# Designing a minibinder against a bacterial pleckstrin homology domain

The target is a bacterial pleckstrin homology domain-containing protein from Sphingomonadales, possibly one domain of a longer chain.

Target sequence: MGLFNATETNSETVARDYAPVLIEGERVLIAFKTMRDLVFLTNYRLCTVNVQGLTGRKVEIESIPYRSITRWAIERAGTFDMDADLTVWVAGSDEPLEVKVAASANIVGVQQVLARAILGGGR

The starting binder has 64 residues and three helices: SPEEEAIDAVFAAGILLPLYGPPEKRKKLEEFADEYERRHPGGKIDYKEYARALKKFLEEIERQ

The predicted pose of the binder on its target:
Amino acid sequence: MGLFNATETNSETVARDYAPVLIEGERVLIAFKTMRDLVFLTNYRLCTVNVQGLTGRKVEIESIPYRSITRWAIERAGTFDMDADLTVWVAGSDEPLEVKVAASANIVGVQQVLARAILGGGR
Amino acid sequence: SPEEEAIDAVFAAGILLPLYGPPEKRKKLEEFADEYERRHPGGKIDYKEYARALKKFLEEIERQ
């Protein structure tokens, strides 16, 4: 379970484009994307969009309630201004979710968004 | 960028149609994707070019 070479993308754009996935009162707080794959955090849940096949006709949209997240970690790789690794452990899953984000200067901001979303239960 | 946002919107629409769209439109999308893959042998697709074709297709089925 993972998203690699992702970049942060506009949460308002994701909310507009993925409106059918969202429920009333749900807001997208932060989002990361590759060409075809997406991970976004809302005030209620963490969602992944995994696209497979040449034209993307196999799609999985997974929702992970924040109460199911047991641990998360943010790590900057090495001594270079390189990818930051976000790892999320989910109760009942053997494999964590991994998101590798191209260089990000705002690690503190990302940590704060995750902490508020996961610990606050979307409040 | 505006171009990247437009491409992302088209991909989102194509992603959501198979999951949440009406059955006849899901079938039409499946047929479109099958035909597109047949015309582009070799297993590599230029995704900007595909996004443009997908946009035209989505506009056509919205008019029906």
């Amino acid at each position: 379970m993972g998203l690699f070479n992702a970049t942060e993308t506009n949460s308002e754009t994701v909310a507009r484009d993925y409106a059918p996935v969202l429920i009333e009162g749900e807001r997208v707080l932060i989002a990361f994307k590759t060409m075809r794959d997406l991970v976004f955090l809302t005030n209620y849940r963490l969602c992944t969009v995994n696209v497979q096949g040449l034209t993307g006709r196999k799609v999985e949209i997974e929702s992970i309630p924040y109460r199911s997240i047991t641990r998360w970690a943010i790590e900057r790789a090495g001594t270079f201004d390189m990818d930051a690794d976000l790892t999320v452990w989910v109760a009942g899953s053997d494999e964590p979710l991994e998101v590798k984000v191209a260089a990000s200067a705002n690690i503190v901001g990302v940590q704060q968004v995750l902490a508020r979303a996961i610990l606050g239960g979307g409040r | 960028s505006p171009e990247e946002e437009a491409i992302d919107a088209v991909f989102a629409a194509g992603i959501l149609l198979p999951l949440y769209g009406p059955p006849e439109k899901r079938k039409k999308l499946e047929e479109f994707a099958d035909e597109y893959e047949r015309r582009h042998p070799g297993g590599k697709i230029d995704y900007k070019e595909y996004a443009r074709a997908l946009k035209k297709f989505l506009e056509e089925i919205e008019r029906q």

The target site combines hydrophobic strand residues (Val49, Val51, Val59, Ile61) with a helical edge (Asp17, Tyr18, Pro20, Val21). Lys33 adds positive charge, as do two loops, one carrying Met35 and Arg36, the other Leu54 to Arg57.

All structures and binding changes here are computed, not measured. Each trial makes substitutions in the binder and is compared with the baseline, the best design so far.

## 1. A33I+I45M

After A33I+I45M, the binder is predicted to lose affinity. Baseline Ala33 and Ile45 rest against target Thr55 and Leu54, respectively. Bulkier or longer side chains may fit this loop poorly, but the variant cannot be placed reliably. The starting design stays.

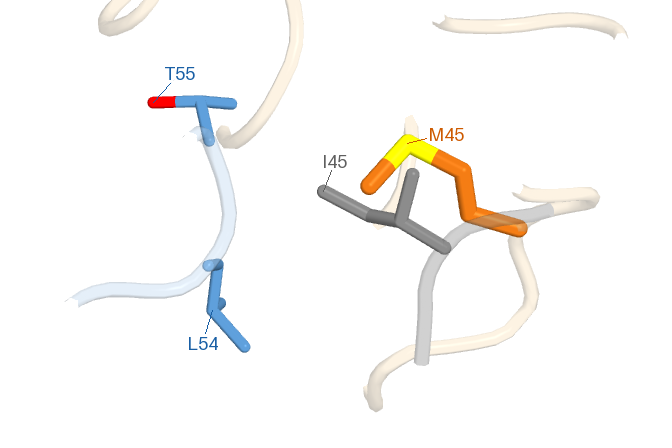
I45M overlaid on the earlier pose, with the old side chain gray, the new one orange, and target Leu54 and Thr55 blue. Throughout, dashed lines are the polar contacts of just the one model drawn; the description keeps to bonds found in a majority of the models.

## 2. E5A+A9L+L16F

The computed effect of E5A+A9L+L16F is strongly unfavorable, and no dependable binding mode emerges. Baseline Glu5 and Ala9 only graze the target, whereas Leu16 sits against target Tyr18 and Pro20. A rigid aromatic ring could crowd that spot, although its effect is not isolated.

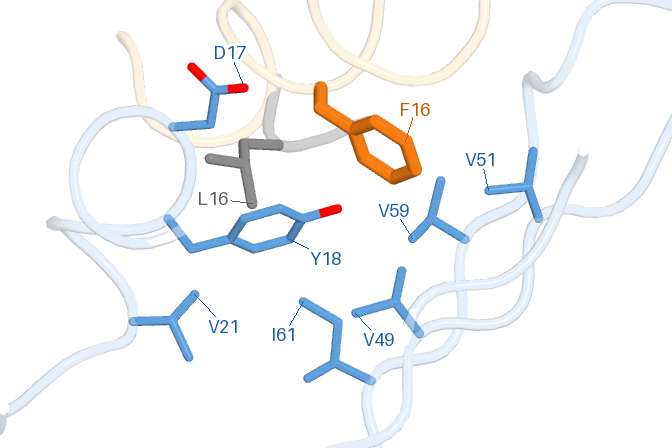
L16F with target residues including Tyr18, Val21 and Ile61.

## 3. A9P+L19I+D34E

Modelled engagement by the A9P+L19I+D34E variant wanes sharply, leaving its placement uncertain. In the baseline, Leu19 contacts target Ile61 and Asp34 pairs with target Arg57. Both replacements alter side-chain geometry, while proline, lacking a backbone hydrogen-bond donor, may disrupt the binder's first helix.

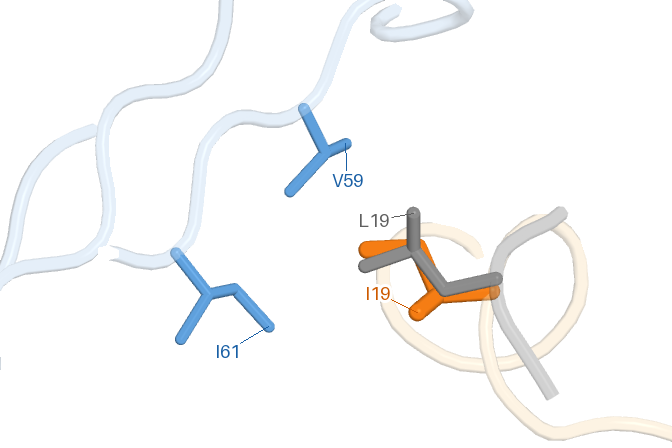
L19I with target Val59 and Ile61.

## 4. G14D+I15T+Y50H

With G14D+I15T+Y50H, predicted affinity rises, and this variant becomes the baseline. Where glycine made no steady contact, Asp14 forms a salt bridge with target Arg36. Thr15 gives up isoleucine's packing against target Val49 and Val51, keeps Val59, and hydrogen-bonds to Arg36.

That arginine also gains packing and a backbone hydrogen bond from binder Phe11, while losing its hydrogen bond to binder Tyr47. His50 still touches target Thr55, without tyrosine's bond to its backbone. Surrounding Arg36 with polar partners plausibly outweighs these losses, though no single substitution can be credited.

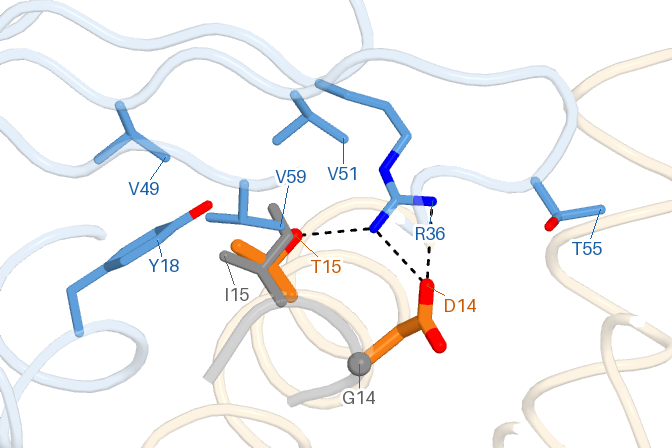
G14D+I15T with target residues including Arg36, Val49, Val51 and Val59.

## 5. E4Q+A33D+K44E

E4Q+A33D+K44E is computed to favor binding, so all three substitutions carry forward. Gln4 brushes target Lys33, binder position 33 shifts from target Arg57 to Thr55, and binder Tyr36 also meets Thr55. Position 44 still makes no steady contact. These small shifts explain little, but added negative charge at positions 33 and 44 may suit the basic site.

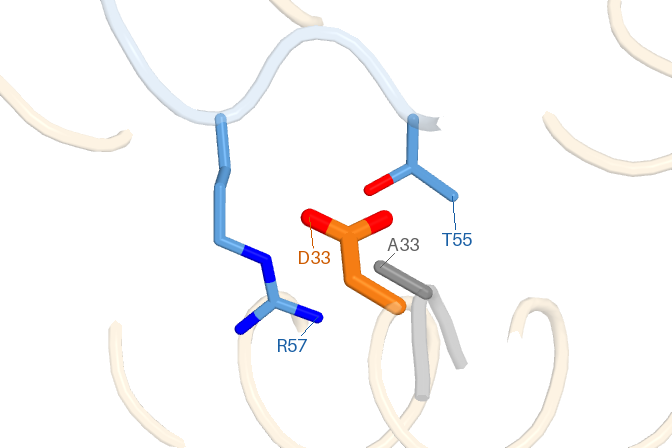
A33D with target Thr55 and Arg57.

## 6. D14A+T15V+Y20F

Predicted engagement by D14A+T15V+Y20F weakens. Val15 adds contacts with target Val49 and Ile61, but target Arg36 loses its salt bridge to Asp14 and its hydrogen bonds to Thr15 and the binder's Phe11 backbone. Phe20 only skims target Val21, where tyrosine covered Pro20 and Val21. Extra hydrophobic contact apparently fails to repay these losses.

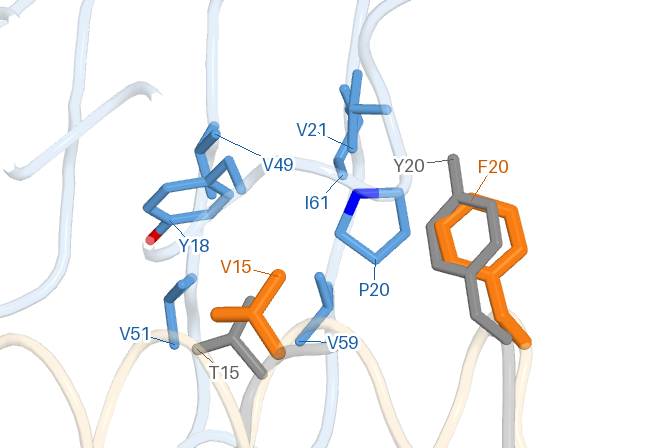
T15V+Y20F with target residues including Pro20, Val21, Val49 and Val59.

## 7. A9R+Y20F+E37Q

After A9R+Y20F+E37Q, the binder is expected to lose affinity. Arg9 rests on target Asp17, and Phe20 this time preserves tyrosine's contacts. Gln37 retains target Leu54 but loses glutamate's packing and hydrogen bond with Thr55 and its salt bridge with Arg57. Neutralizing this acid is a likely cost.

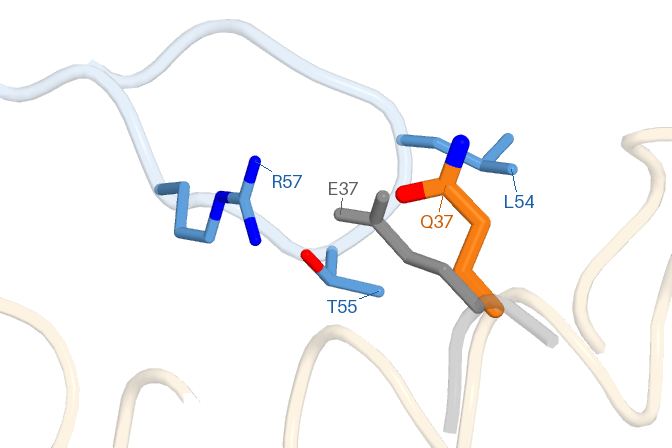
E37Q with target Leu54, Thr55 and Arg57.

## 8. Q4W+L16I+Y20I

The modelled effect of Q4W+L16I+Y20I is highly unfavorable, with no trustworthy complex to inspect. Baseline Leu16 and Tyr20 together cover target Tyr18, Pro20 and Val21. Isoleucine branches close to the backbone and may fit this edge poorly, though the bulky Trp4 could also contribute.

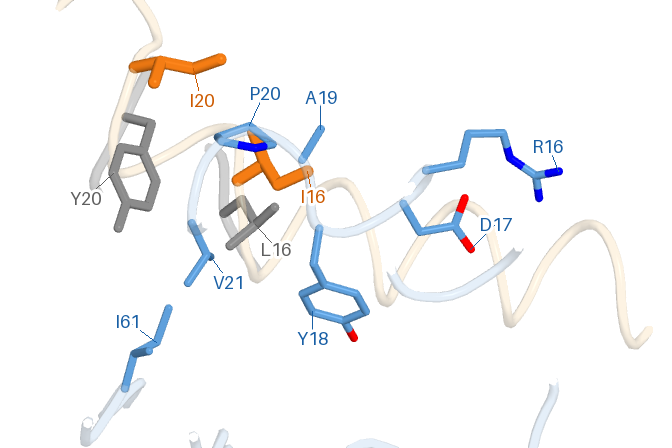
L16I+Y20I overlaid on the earlier pose, with target residues including Tyr18, Pro20 and Val21.

## 9. D33E+E37Q+G43E

Engagement by D33E+E37Q+G43E is predicted to fall steeply. Glu33 still touches target Thr55, and Glu43 finds no steady partner. Gln37 lies against target Leu54 and Thr55 but again lacks the hydrogen bond and salt bridge. Net charge is unchanged, suggesting that where an acid sits matters.

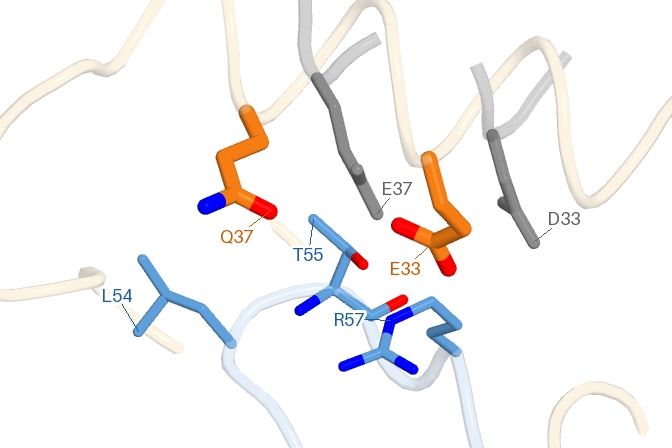
D33E+E37Q with target Leu54, Thr55 and Arg57.

## 10. F11G+E44G

F11G+E44G brings a large predicted loss of affinity and no reliable placement. Baseline Phe11 holds target Arg36 through packing and a backbone hydrogen bond, while Glu44 has no steady partner. Glycine at position 11 removes the ring and may also loosen the helix.

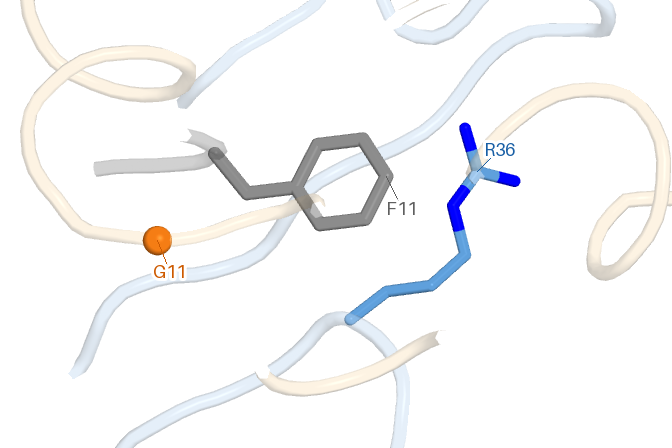
F11G with target Arg36.

## 11. L16I+E30Q+Y47V

L16I+E30Q+Y47V is computed to be very unfavorable for binding. Ile16 keeps target Tyr18 and Pro20 and adds Val21, while Val47 retains target Met35. Gln30 loses a faint contact with target Arg57, and binder Tyr20 leaves target Pro20. The contacts do not explain so large a decline.

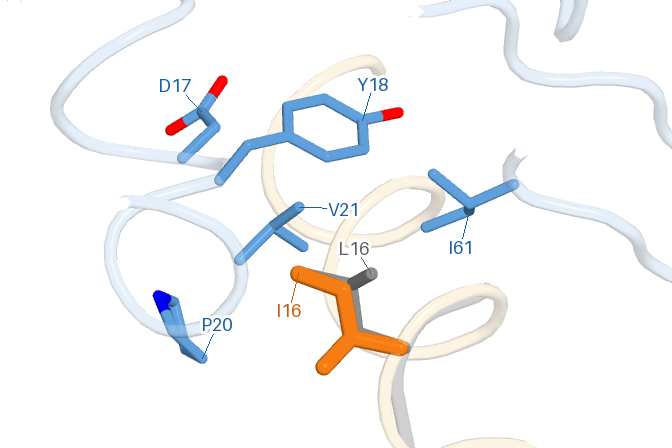
L16I with target residues including Tyr18, Pro20 and Val21.

## 12. T15I+Y47V

Modelled engagement by T15I+Y47V drops markedly. Ile15 regains target Val49 and Val51, but target Arg36 loses its hydrogen bonds to binder Thr15 and Phe11. Val47 still meets target Met35. The lost bonds echo trial 6 and the smaller residue at 47 echoes trial 11, so either could matter.

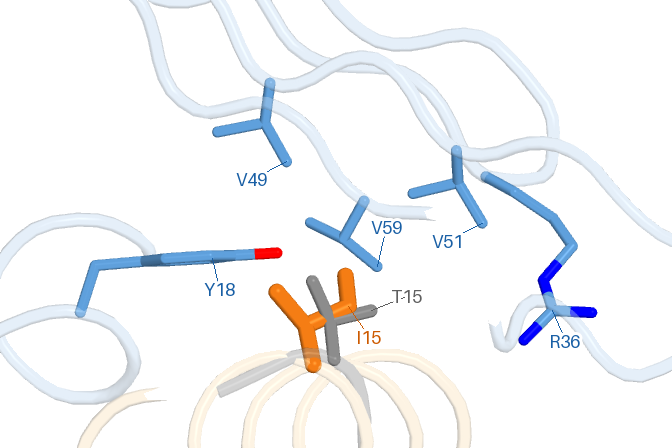
T15I with target residues including Arg36, Val49, Val51 and Val59.

## 13. E5L+F11V+L16I

After E5L+F11V+L16I, expected affinity is far lower and the binding mode is unresolved. Baseline Glu5 scarcely reaches target Thr13, but Phe11 lies on target Arg36 and Leu16 on target Tyr18 and Pro20. Two beta-branched replacements may compromise both packing and helix stability.

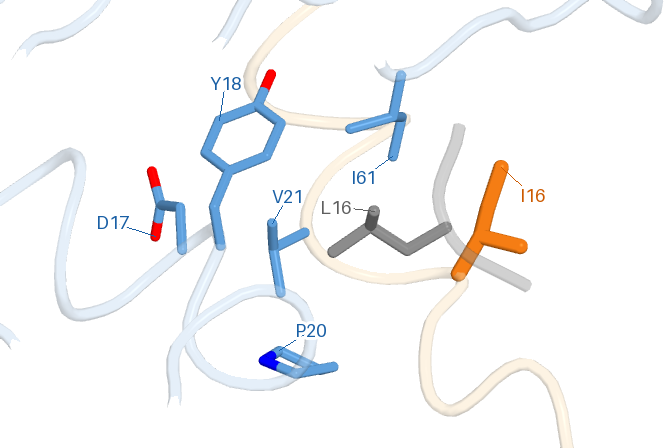
L16I overlaid on the earlier pose, with target residues including Tyr18 and Pro20.

## 14. P18R+H40N

The predicted effect of P18R+H40N is favorable, and both substitutions join the baseline. Binder Pro18 had no steady contact, whereas Arg18 hydrogen-bonds to the backbone of target Thr55 and Gly56 and lies against Gly56 and Val59. Asn40 drops histidine's marginal contact with target Leu54.

The new bonds, perhaps helped by removing a proline from the helix, seem to outweigh two costs: Arg18 brings like charge near target Arg36, and binder Phe11 and Thr15 lose their hydrogen bonds to that residue.

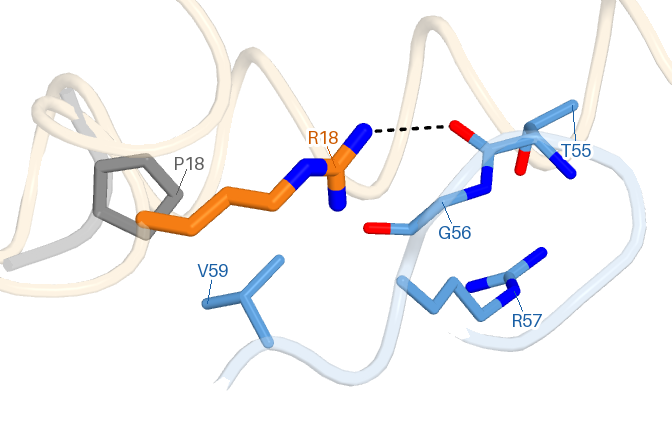
P18R with target Thr55, Gly56, Arg57 and Val59.

## 15. A9N+L19Y+I45M

Computed engagement by A9N+L19Y+I45M wanes. Asn9 gains a hydrogen bond to target Asp17, Tyr19 adds target Glu60 to leucine's contacts, and Met45 keeps target Leu54. Packing is lost between binder Asp8 and target Lys33, and between binder Tyr47 and target Arg36. This mixed picture offers no clear cause.

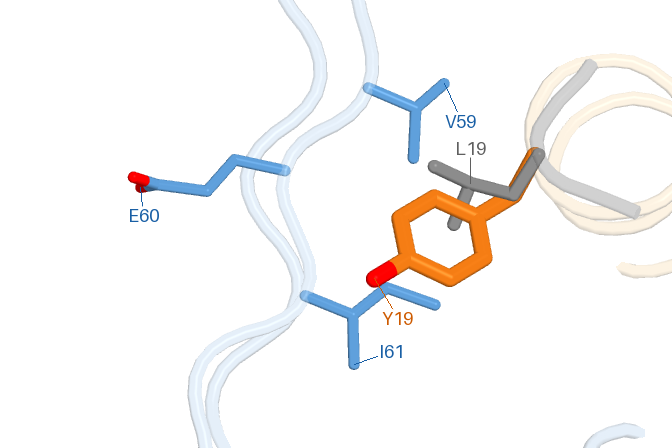
L19Y with target Val59, Glu60 and Ile61.

## 16. D34W+Y47W

With D34W+Y47W, the binder is predicted to lose much affinity. Trp34 trades aspartate's salt bridge with target Arg57 for contact with Thr55, while Trp47 keeps tyrosine's partners. Binder Arg18 also loses its bonds to the target backbone. A weaker hold on this loop is a plausible explanation.

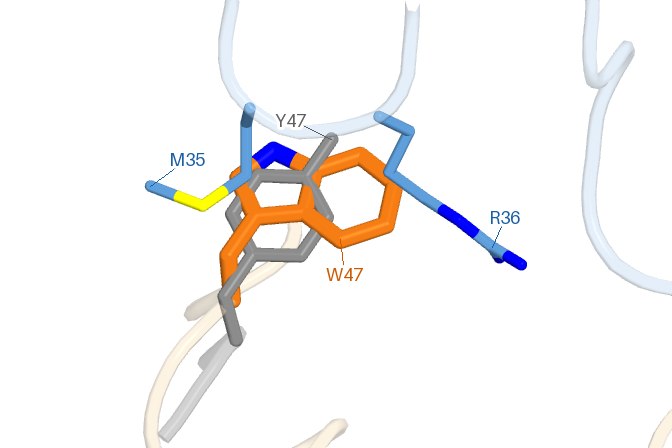
Y47W with target Met35 and Arg36.

## 17. D8S+E37S

D8S+E37S is modelled as unfavorable for binding. The short, neutral serines hardly reach the target, forfeiting salt bridges with its Lys33 and Arg57 and a hydrogen bond with its Thr55. Binder Asp33 now pairs with Arg57, apparently without making up the difference.

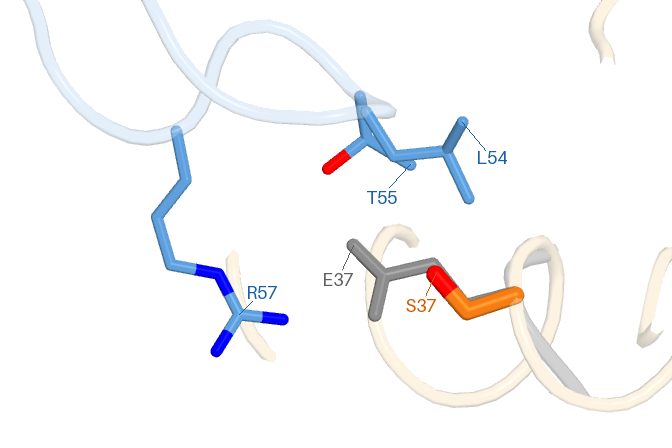
E37S with target Leu54, Thr55 and Arg57.

## 18. T15E+Y47F+H50E

Predicted engagement by T15E+Y47F+H50E weakens greatly. Glu15 hydrogen-bonds to target Tyr18, Phe47 keeps tyrosine's contacts, and Glu50 leaves target Thr55 and pairs with Arg36 and Arg57. However, binder Arg18 loses its bonds to the target backbone, and Glu15 puts a charge against target Val51 and Val59, where shedding water may be costly.

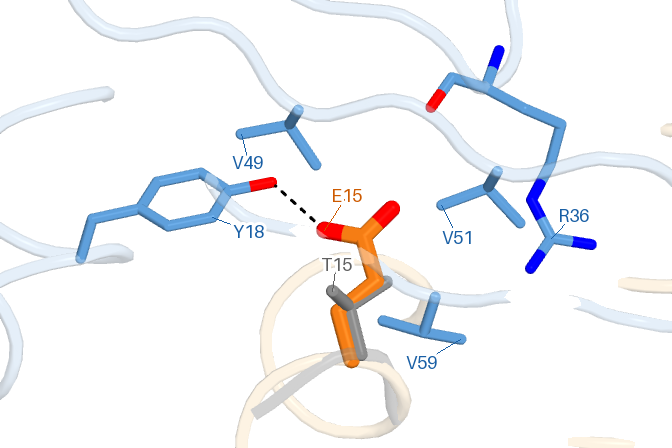
T15E with target residues including Tyr18, Val51 and Val59.

## The final design and what the target wants

The best design comes from trial 14. It carries E4Q+G14D+I15T+P18R+A33D+H40N+K44E+Y50H, has a confidently modelled interface, and is predicted to bind far better than the start.

Final sequence: SPEQEAIDAVFAADTLLRLYGPPEKRKKLEEFDDEYERRNPGGEIDYKEHARALKKFLEEIERQ

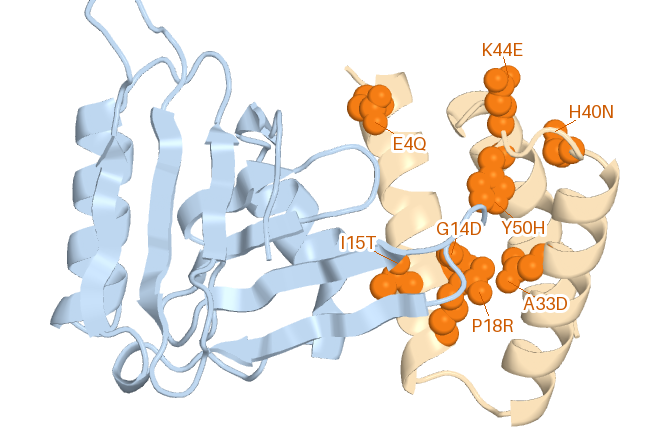
The final complex, with the target pale blue, the binder pale orange, and side chains that differ from the start as orange spheres.

Because every trial combines substitutions, preferences at single positions remain inferences. The predictions favor acids placed to meet the target's basic residues: binder Asp8 with Lys33, Asp14 with Arg36, and Asp34 and Glu37 with Arg57. They also favor a long hydrogen-bond donor at binder position 18, where arginine reaches the backbone of target Thr55 and Gly56.

For packing, the favored binder keeps Leu16 on the target's helical edge, Leu19 on its strands and Ile45 on its Leu54, with aromatic Phe11 and Tyr47 beside target Arg36. At binder position 15, designs with small, polar threonine fare better than those with valine, isoleucine or glutamate.

The predictions argue against removing the paired acids, introducing proline or glycine into the first helix, and reshaping Phe11, Leu16 or Tyr47. New contacts, even salt bridges, need to be weighed against the interactions they displace.